# Antibody substitutions against a bacterial DUF551 domain-containing protein

Target, a bacterial DUF551 domain-containing protein: MTDWTNPTRKPRAYEPVTVQTEKGEEFHGLCWSKARGEFIEPISNSSAESVIGKITGWRYPDPEPDQTPAP

Starting Fv (heavy chain HC and light chain LC, each numbered sequentially): VH: QVQLVQSGAEVKKPGASVKVSCKASGYNFTDSNFHWVRQAPGQGLEWMGTIYRDGGTTNYAQKFQGRVSMTRDTSTSTVYMELSSLRYEDTAVYYCARVEVTTIRTGGRGTFEYKAYWGQGTLVTVSS VL: QSVLTQPASVSGSPGQSITISCTGTSSDVGDLNYLSWYQQHPGKAPKLMIYEVSKRASGVSSRFSGSKSGNTASLTISGLQAEDEADYYCFSEVADTPSVFGGGTKLTVL

Here is the predicted structure of the unmutated complex.
Amino acid sequence: MTDWTNPTRKPRAYEPVTVQTEKGEEFHGLCWSKARGEFIEPISNSSAESVIGKITGWRYPDPEPDQTPAP
Amino acid sequence: QVQLVQSGAEVKKPGASVKVSCKASGYNFTDSNFHWVRQAPGQGLEWMGTIYRDGGTTNYAQKFQGRVSMTRDTSTSTVYMELSSLRYEDTAVYYCARVEVTTIRTGGRGTFEYKAYWGQGTLVTVSS
Amino acid sequence: QSVLTQPASVSGSPGQSITISCTGTSSDVGDLNYLSWYQQHPGKAPKLMIYEVSKRASGVSSRFSGSKSGNTASLTISGLQAEDEADYYCFSEVADTPSVFGGGTKLTVL
Repeated sequence: MTDWTNPTRKPRAYEPVTVQTEKGEEFHGLCWSKARGEFIEPISNSSAESVIGKITGWRYPDPEPDQTPAP
Repeated sequence: QVQLVQSGAEVKKPGASVKVSCKASGYNFTDSNFHWVRQAPGQGLEWMGTIYRDGGTTNYAQKFQGRVSMTRDTSTSTVYMELSSLRYEDTAVYYCARVEVTTIRTGGRGTFEYKAYWGQGTLVTVSS
Repeated sequence: QSVLTQPASVSGSPGQSITISCTGTSSDVGDLNYLSWYQQHPGKAPKLMIYEVSKRASGVSSRFSGSKSGNTASLTISGLQAEDEADYYCFSEVADTPSVFGGGTKLTVL
């Protein structure tokens, strides 16, 4: 069971978070942009919601054990 | 295949301007950011600025504010970097780098994959 | 402004592991949260090795790994090989802030 933080509360800026969309998908690696007042994909500088849809919750990721990199 | 082909080497005098082009082949030109990065002889990499995919907005290193202009032409899939008021210390190889971000979805989870492609470099020599 | 500090050089013998450090400032802008590592052989354009601190770029050997602790990111190369001899740069690129390269580290394989 994962407790999601309501987007009315903001994470620390430019720190990676996991978000949940209204479709129930989870996305990792997005951050809050203090300058834009929105979640962004920080490398492309794109609005996160323009890429993945409406964000309904966020959380800091759990501390990761040493895992293999993404495929 | 993604390839970046830059314009040829240039010799300029102090005080002149140079405009380097970077033509991207392949697809998704409008879905990419482009960095301009230079490297003086025997020196490290120096970021000059980025032109972003969304709206073609730019972000320049403070060192180059007022002397650099980065533009793009989507009809020819080309980005440009223009550096004015050239000095001897501007002698360097100038690279364009294309950054592509792809959304990866697996079983209701998503992440972002980043790929970087570099042009061959353009030597600009500032000499009197 | 953000500054990324790397050692000027490191060396190791074939088969050993080495670590290259990249230390940021005590900035609130999170300049190590989306850190990349680039490899550059002489006369060649840089090649992306690691992005987002610890994710390997496509086609990069599992001998390369990245991590972060506090205000220092690290690139670790295990099973050192002659072709690993190159210059290595950390690069911070967080949107809304200026990007910056570290000063570079020359890796020598003895």

All structures and effects on binding described here came from computer modelling rather than measurement.

## The CDR-H3 backbone, CDR-H2 and the light-chain loops

Trial 1 combined HC G110→M, LC Y34→V and LC V94→W, and ranked far worse than the starting design. Originally, HC G110 in CDR-H3 hydrogen-bonded backbone to backbone with target E26 and H28. LC Y34 lay against target P16, G29, C31 and P42, while LC V94 touched target Y14. The variant could not be placed reliably, so its contacts could not explain the drop.

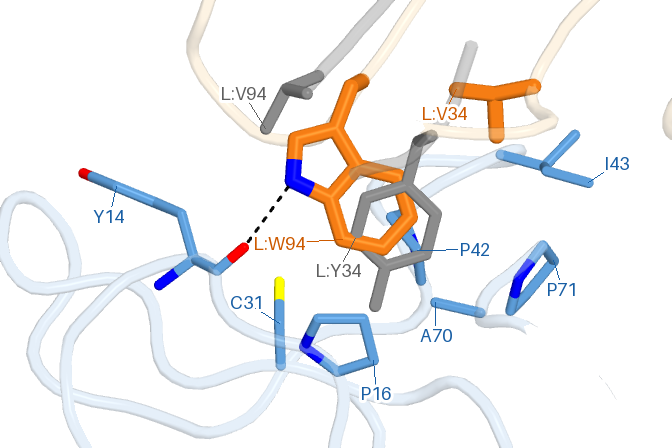
LC Y34→V and V94→W near target Y14, P16, C31 and P42, with old side chains gray, new ones orange and target residues blue. The close-ups each come from a single predicted structure, whose polar contacts are dashed; the description keeps to bonds found in a majority of the models.

In trial 2, HC D54→R in CDR-H2 was predicted to weaken binding. The aspartate had hydrogen-bonded to target S46, whereas arginine found no stable partner. The binder shifted, and HC R53 also lost its bond to S46. A long cation next to another arginine probably suited this spot poorly.

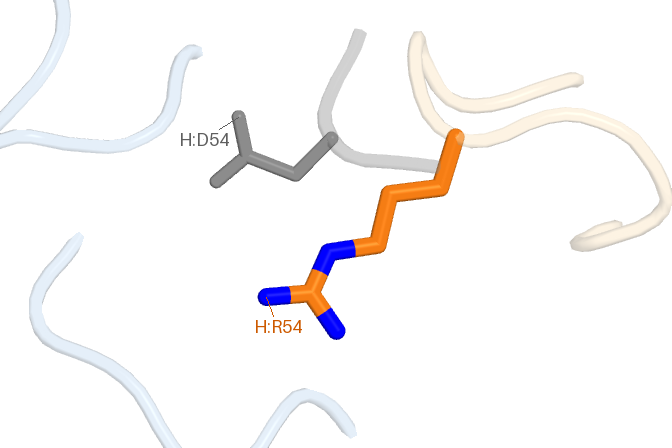
HC D54→R, with the old binder overlaid on the new pose and no target residue near enough to draw.

HC G108→Q, R109→I and T111→L, all in CDR-H3, ranked worse in trial 3. HC Q108 kept the backbone bond to target E26 and added contacts with G24 and E25. However, HC I109 could not replace arginine's salt bridge to target E26, and HC G110 lost its bond to target H28. HC L111, like threonine, hardly reached the target. The lost polar contacts may have outweighed the gains.

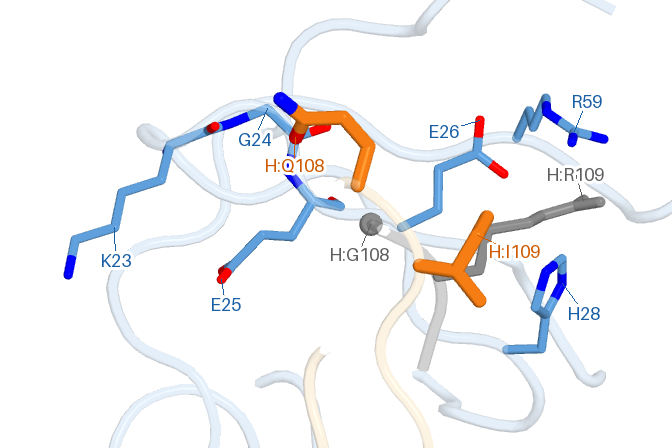
HC G108→Q and R109→I beside target G24, E25, E26, H28 and R59.

Trial 4, HC Y52→H in CDR-H2, also ranked worse. Both rings rested against target N45, so the contacts offered no clear explanation.

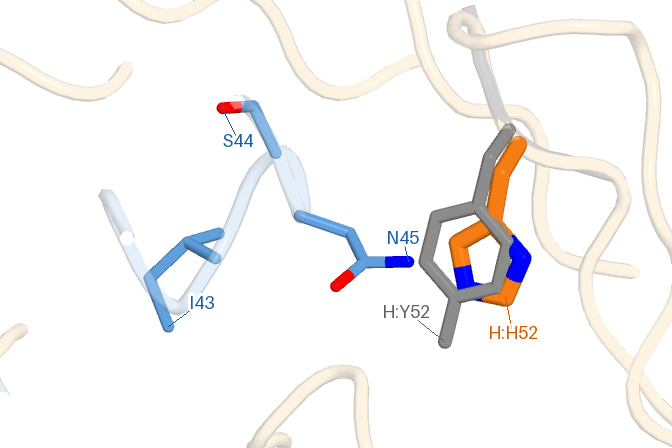
HC Y52→H beside target I43, S44 and N45.

Predicted binding weakened greatly in trial 5, with HC D54→N, HC G110→Y and LC D96→Q. The hydrogen bonds from HC D54 to target S46 and from LC D96 to target Y14 and S33 disappeared. HC Y110 leaned on target E25 and F27 in place of glycine's backbone bonds. The pose moved, and HC R105 lost its salt bridge to target E25. With so much disturbed, no single substitution could be blamed.

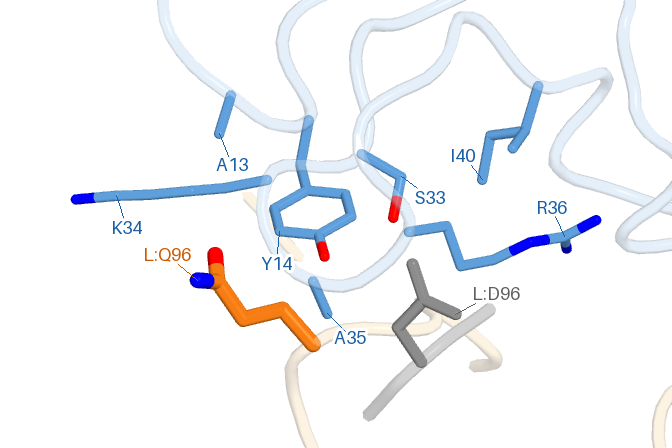
LC D96→Q near target Y14, S33, A35 and R36.

## The base of CDR-H3 and the CDR-L3 loop

For trial 6, HC Y114→L near the end of CDR-H3 left the ranking about the same. Leucine sat against target I43 as tyrosine had, suggesting that this contact did not require an aromatic ring.

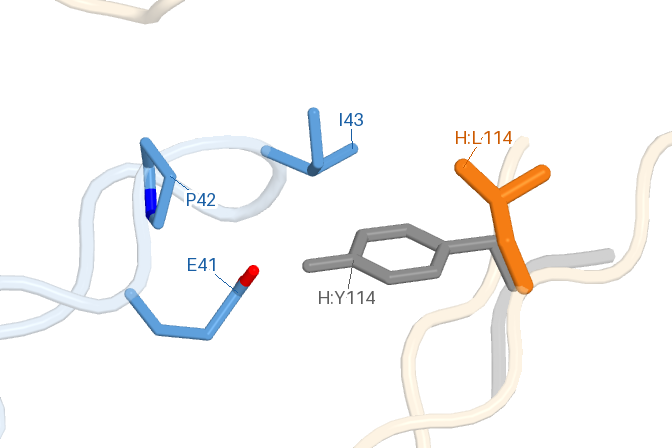
HC Y114→L beside target E41, P42 and I43.

Trial 7 made LC D96→Y in CDR-L3 and was predicted to weaken binding. Tyrosine gave up the hydrogen bonds to target Y14 and S33 and settled against A35, R36 and N45. LC N33 also lost its bond to the target Y14 backbone. A short hydrogen-bond acceptor apparently served this patch better than extra bulk.

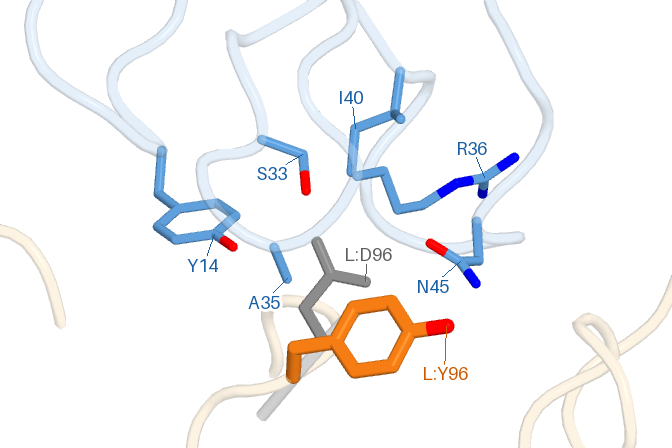
LC D96→Y among target Y14, S33, A35, R36 and N45.

With HC Y114→R, trial 8 ranked better and became the best design so far. Arginine still touched target I43, so the contacts alone did not explain the gain. Since leucine had made little difference, positive charge may have helped near the acidic target E41, although no salt bridge was seen.

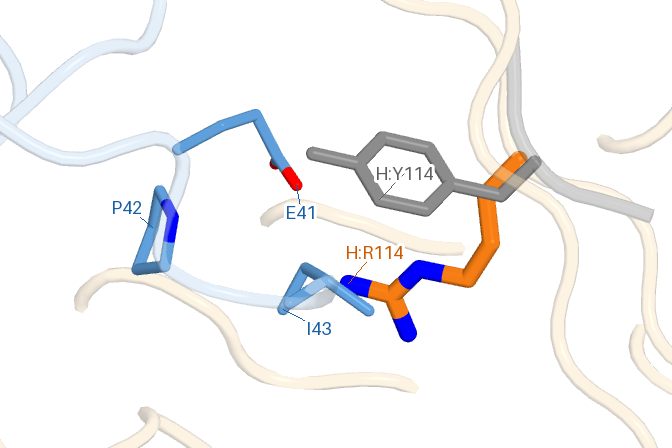
HC Y114→R beside target E41, P42 and I43.

## The heavy-chain loops along target E25–H28 and E41–S46

Trial 9 added HC Y52→T, R53→S and G110→S to that design, and ranked far worse. HC T52 only grazed target N45, and HC S53 lost arginine's hydrogen bond to target S46. HC S110 kept the backbone bonds to target E26 and H28 and touched F27, but HC G108 lost its bond to target E26. Shortening the CDR-H2 side chains may have contributed, though this was not isolated.

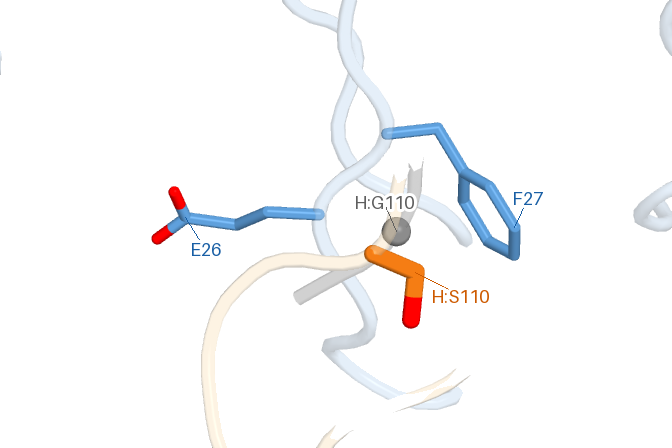
HC G110→S beside target E26 and F27.

In trial 10, HC V101→S, R105→M and R114→K were together predicted to strengthen binding, and all were carried forward in the best design so far. Valine had simply rested against target E41, I43 and S44, while serine hydrogen-bonded to E41 and kept the other contacts. HC M105 traded a salt bridge with target E25 for packing against it, and stayed on F27. HC K114 preserved the positive charge and the contact with target I43. Giving a carboxylate a hydroxyl partner was a plausible benefit, but the credit belonged to the set.

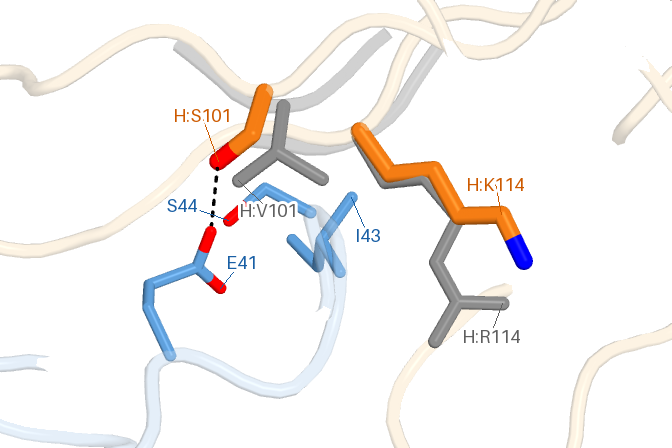
HC V101→S and R114→K near target E41, I43 and S44.

Trial 11, with HC R53→Y, HC T111→I and LC Y34→F, ranked about level with the best design so far and was not kept. HC R53 and D54 had each hydrogen-bonded to target S46, and those bonds were lost. HC I111 made firmer contact with target H28, and LC F34 added target Y14 to its contacts with P16, C31 and P42. Either the new packing offset the losses, or the S46 bonds mattered little here.

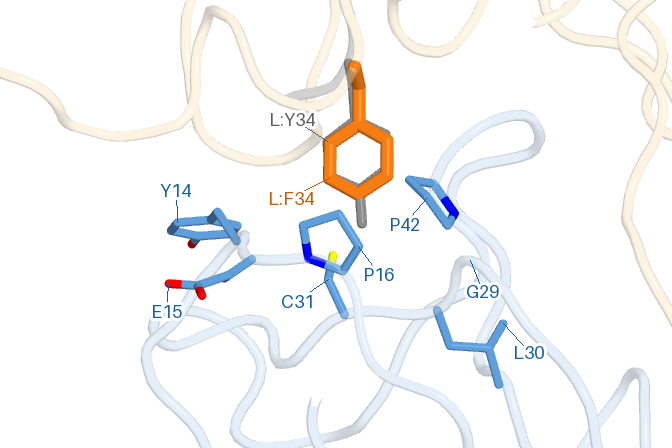
LC Y34→F among target Y14, P16, C31 and P42.

HC S101→Y, F112→Y and E113→D were predicted to weaken binding sharply in trial 12. Beforehand, HC S101 bonded to target E41, HC F112 nestled among target F27, H28, L30, E41 and I52, and HC E113 just brushed target I43. No trustworthy pose emerged afterwards. A large ring at HC 101 or a hydroxyl at HC 112 might have crowded the site, but this remained a guess.

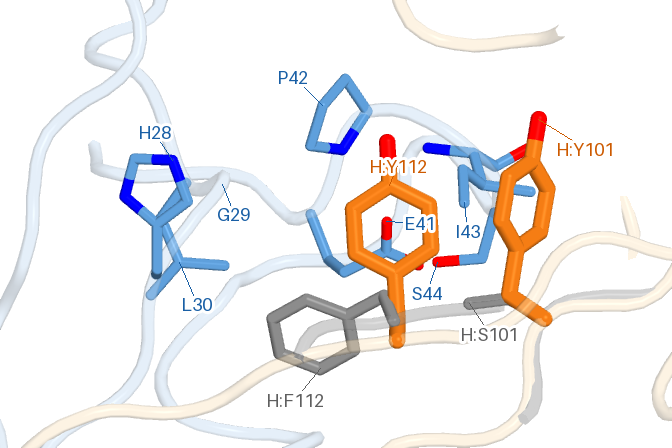
HC F112→Y and S101→Y overlaid on the earlier design's pose, near target H28, L30, E41, I43 and S44.

## Contacts with target N45, F27 and P42

Trial 13, HC Y52→L, left predicted binding essentially unchanged and was not adopted. Leucine covered target N45 as tyrosine had, and HC R109 gained a hydrogen bond to target H28. Given the earlier histidine result, nonpolar surface may have mattered more here than a ring.

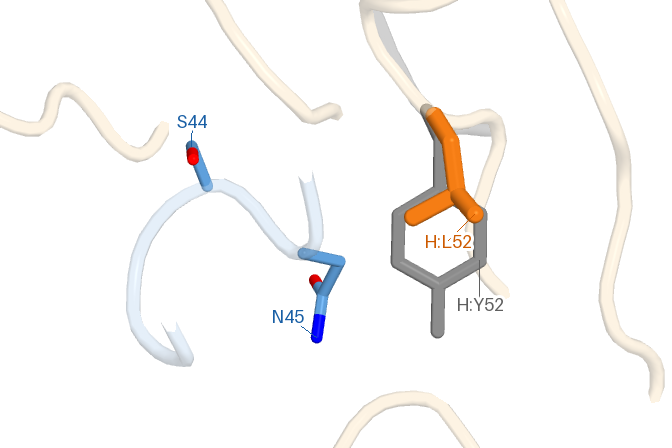
HC Y52→L beside target S44 and N45.

The ranking barely moved with HC G110→T in trial 14, so glycine stayed. Threonine kept the backbone bond to target H28, lost the one to E26 and touched F27. HC T111 gained a bond to the target H28 backbone, while HC T103 lost contact with target F27. The loop evidently could absorb a small side chain by exchanging contacts.

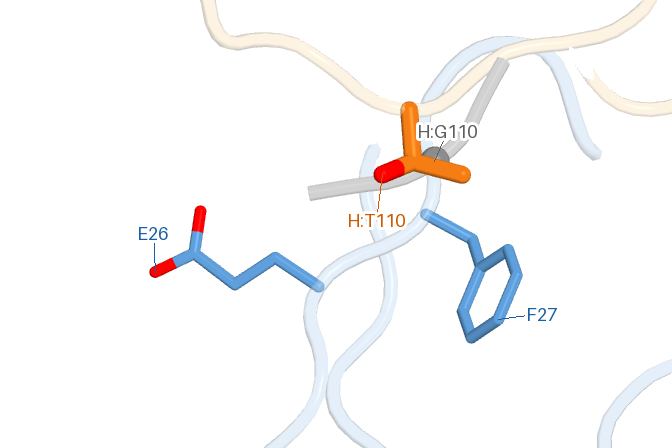
HC G110→T beside target E26 and F27.

In trial 15, LC Y34→L in CDR-L1 ranked about the same and was not retained. Leucine held on to target P42 but no longer reached P16 or C31, which suggested that those contacts were dispensable in this design.

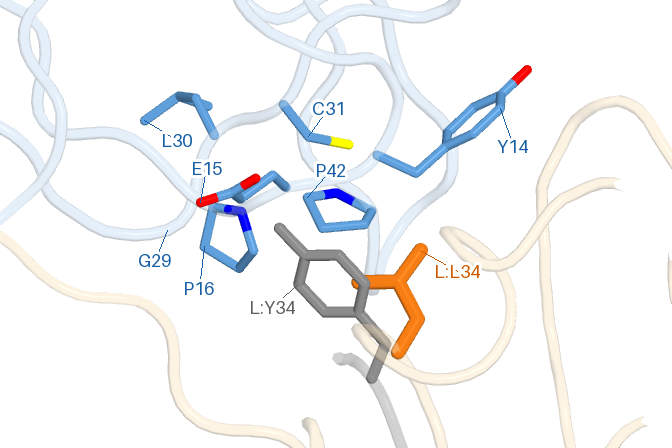
LC Y34→L near target P16, C31 and P42.

## The resulting design and what this target wants

The best design overall came from trial 10. It carried HC V101→S, R105→M and Y114→K, had a confidently modelled interface, and ranked far better than the start.

Its sequence: VH: QVQLVQSGAEVKKPGASVKVSCKASGYNFTDSNFHWVRQAPGQGLEWMGTIYRDGGTTNYAQKFQGRVSMTRDTSTSTVYMELSSLRYEDTAVYYCARVESTTIMTGGRGTFEKKAYWGQGTLVTVSS VL: QSVLTQPASVSGSPGQSITISCTGTSSDVGDLNYLSWYQQHPGKAPKLMIYEVSKRASGVSSRFSGSKSGNTASLTISGLQAEDEADYYCFSEVADTPSVFGGGTKLTVL

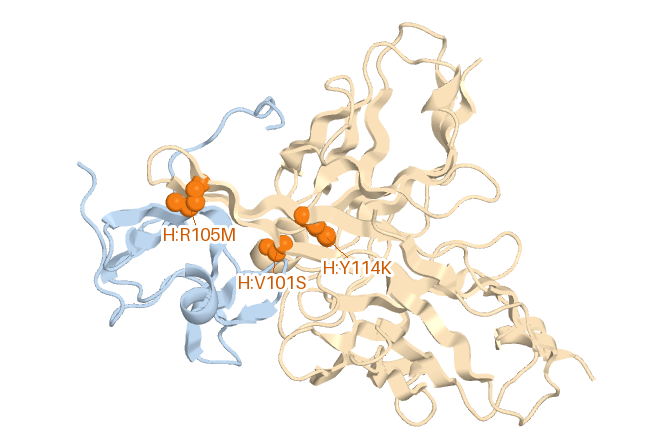
The final complex, with the target pale blue, the binder pale orange and side chains that differ from the start as orange spheres.

The predictions favored an interface built around CDR-H3, with HC G108 and G110 pairing with the target backbone at E26 and H28, and HC F112 against target F27, L30 and I52. They favored a positive side chain at HC 114, beside target I43. Serine at HC 101, bonding to target E41, and methionine at HC 105, against target E25 and F27, were supported only as part of a set.

Around that core, they favored aspartate at LC 96 for target Y14 and S33, aspartate over arginine at HC 54, and tyrosine or leucine at HC 52 against target N45. LC 34 tolerated leucine and HC 110 tolerated threonine, without gain.

The predictions argued against HC H52, HC R54 and LC Y96, each tested alone. Large side chains at HC 101 or 110 and replacement of HC R109 or F112 also looked risky, though these appeared only in combinations.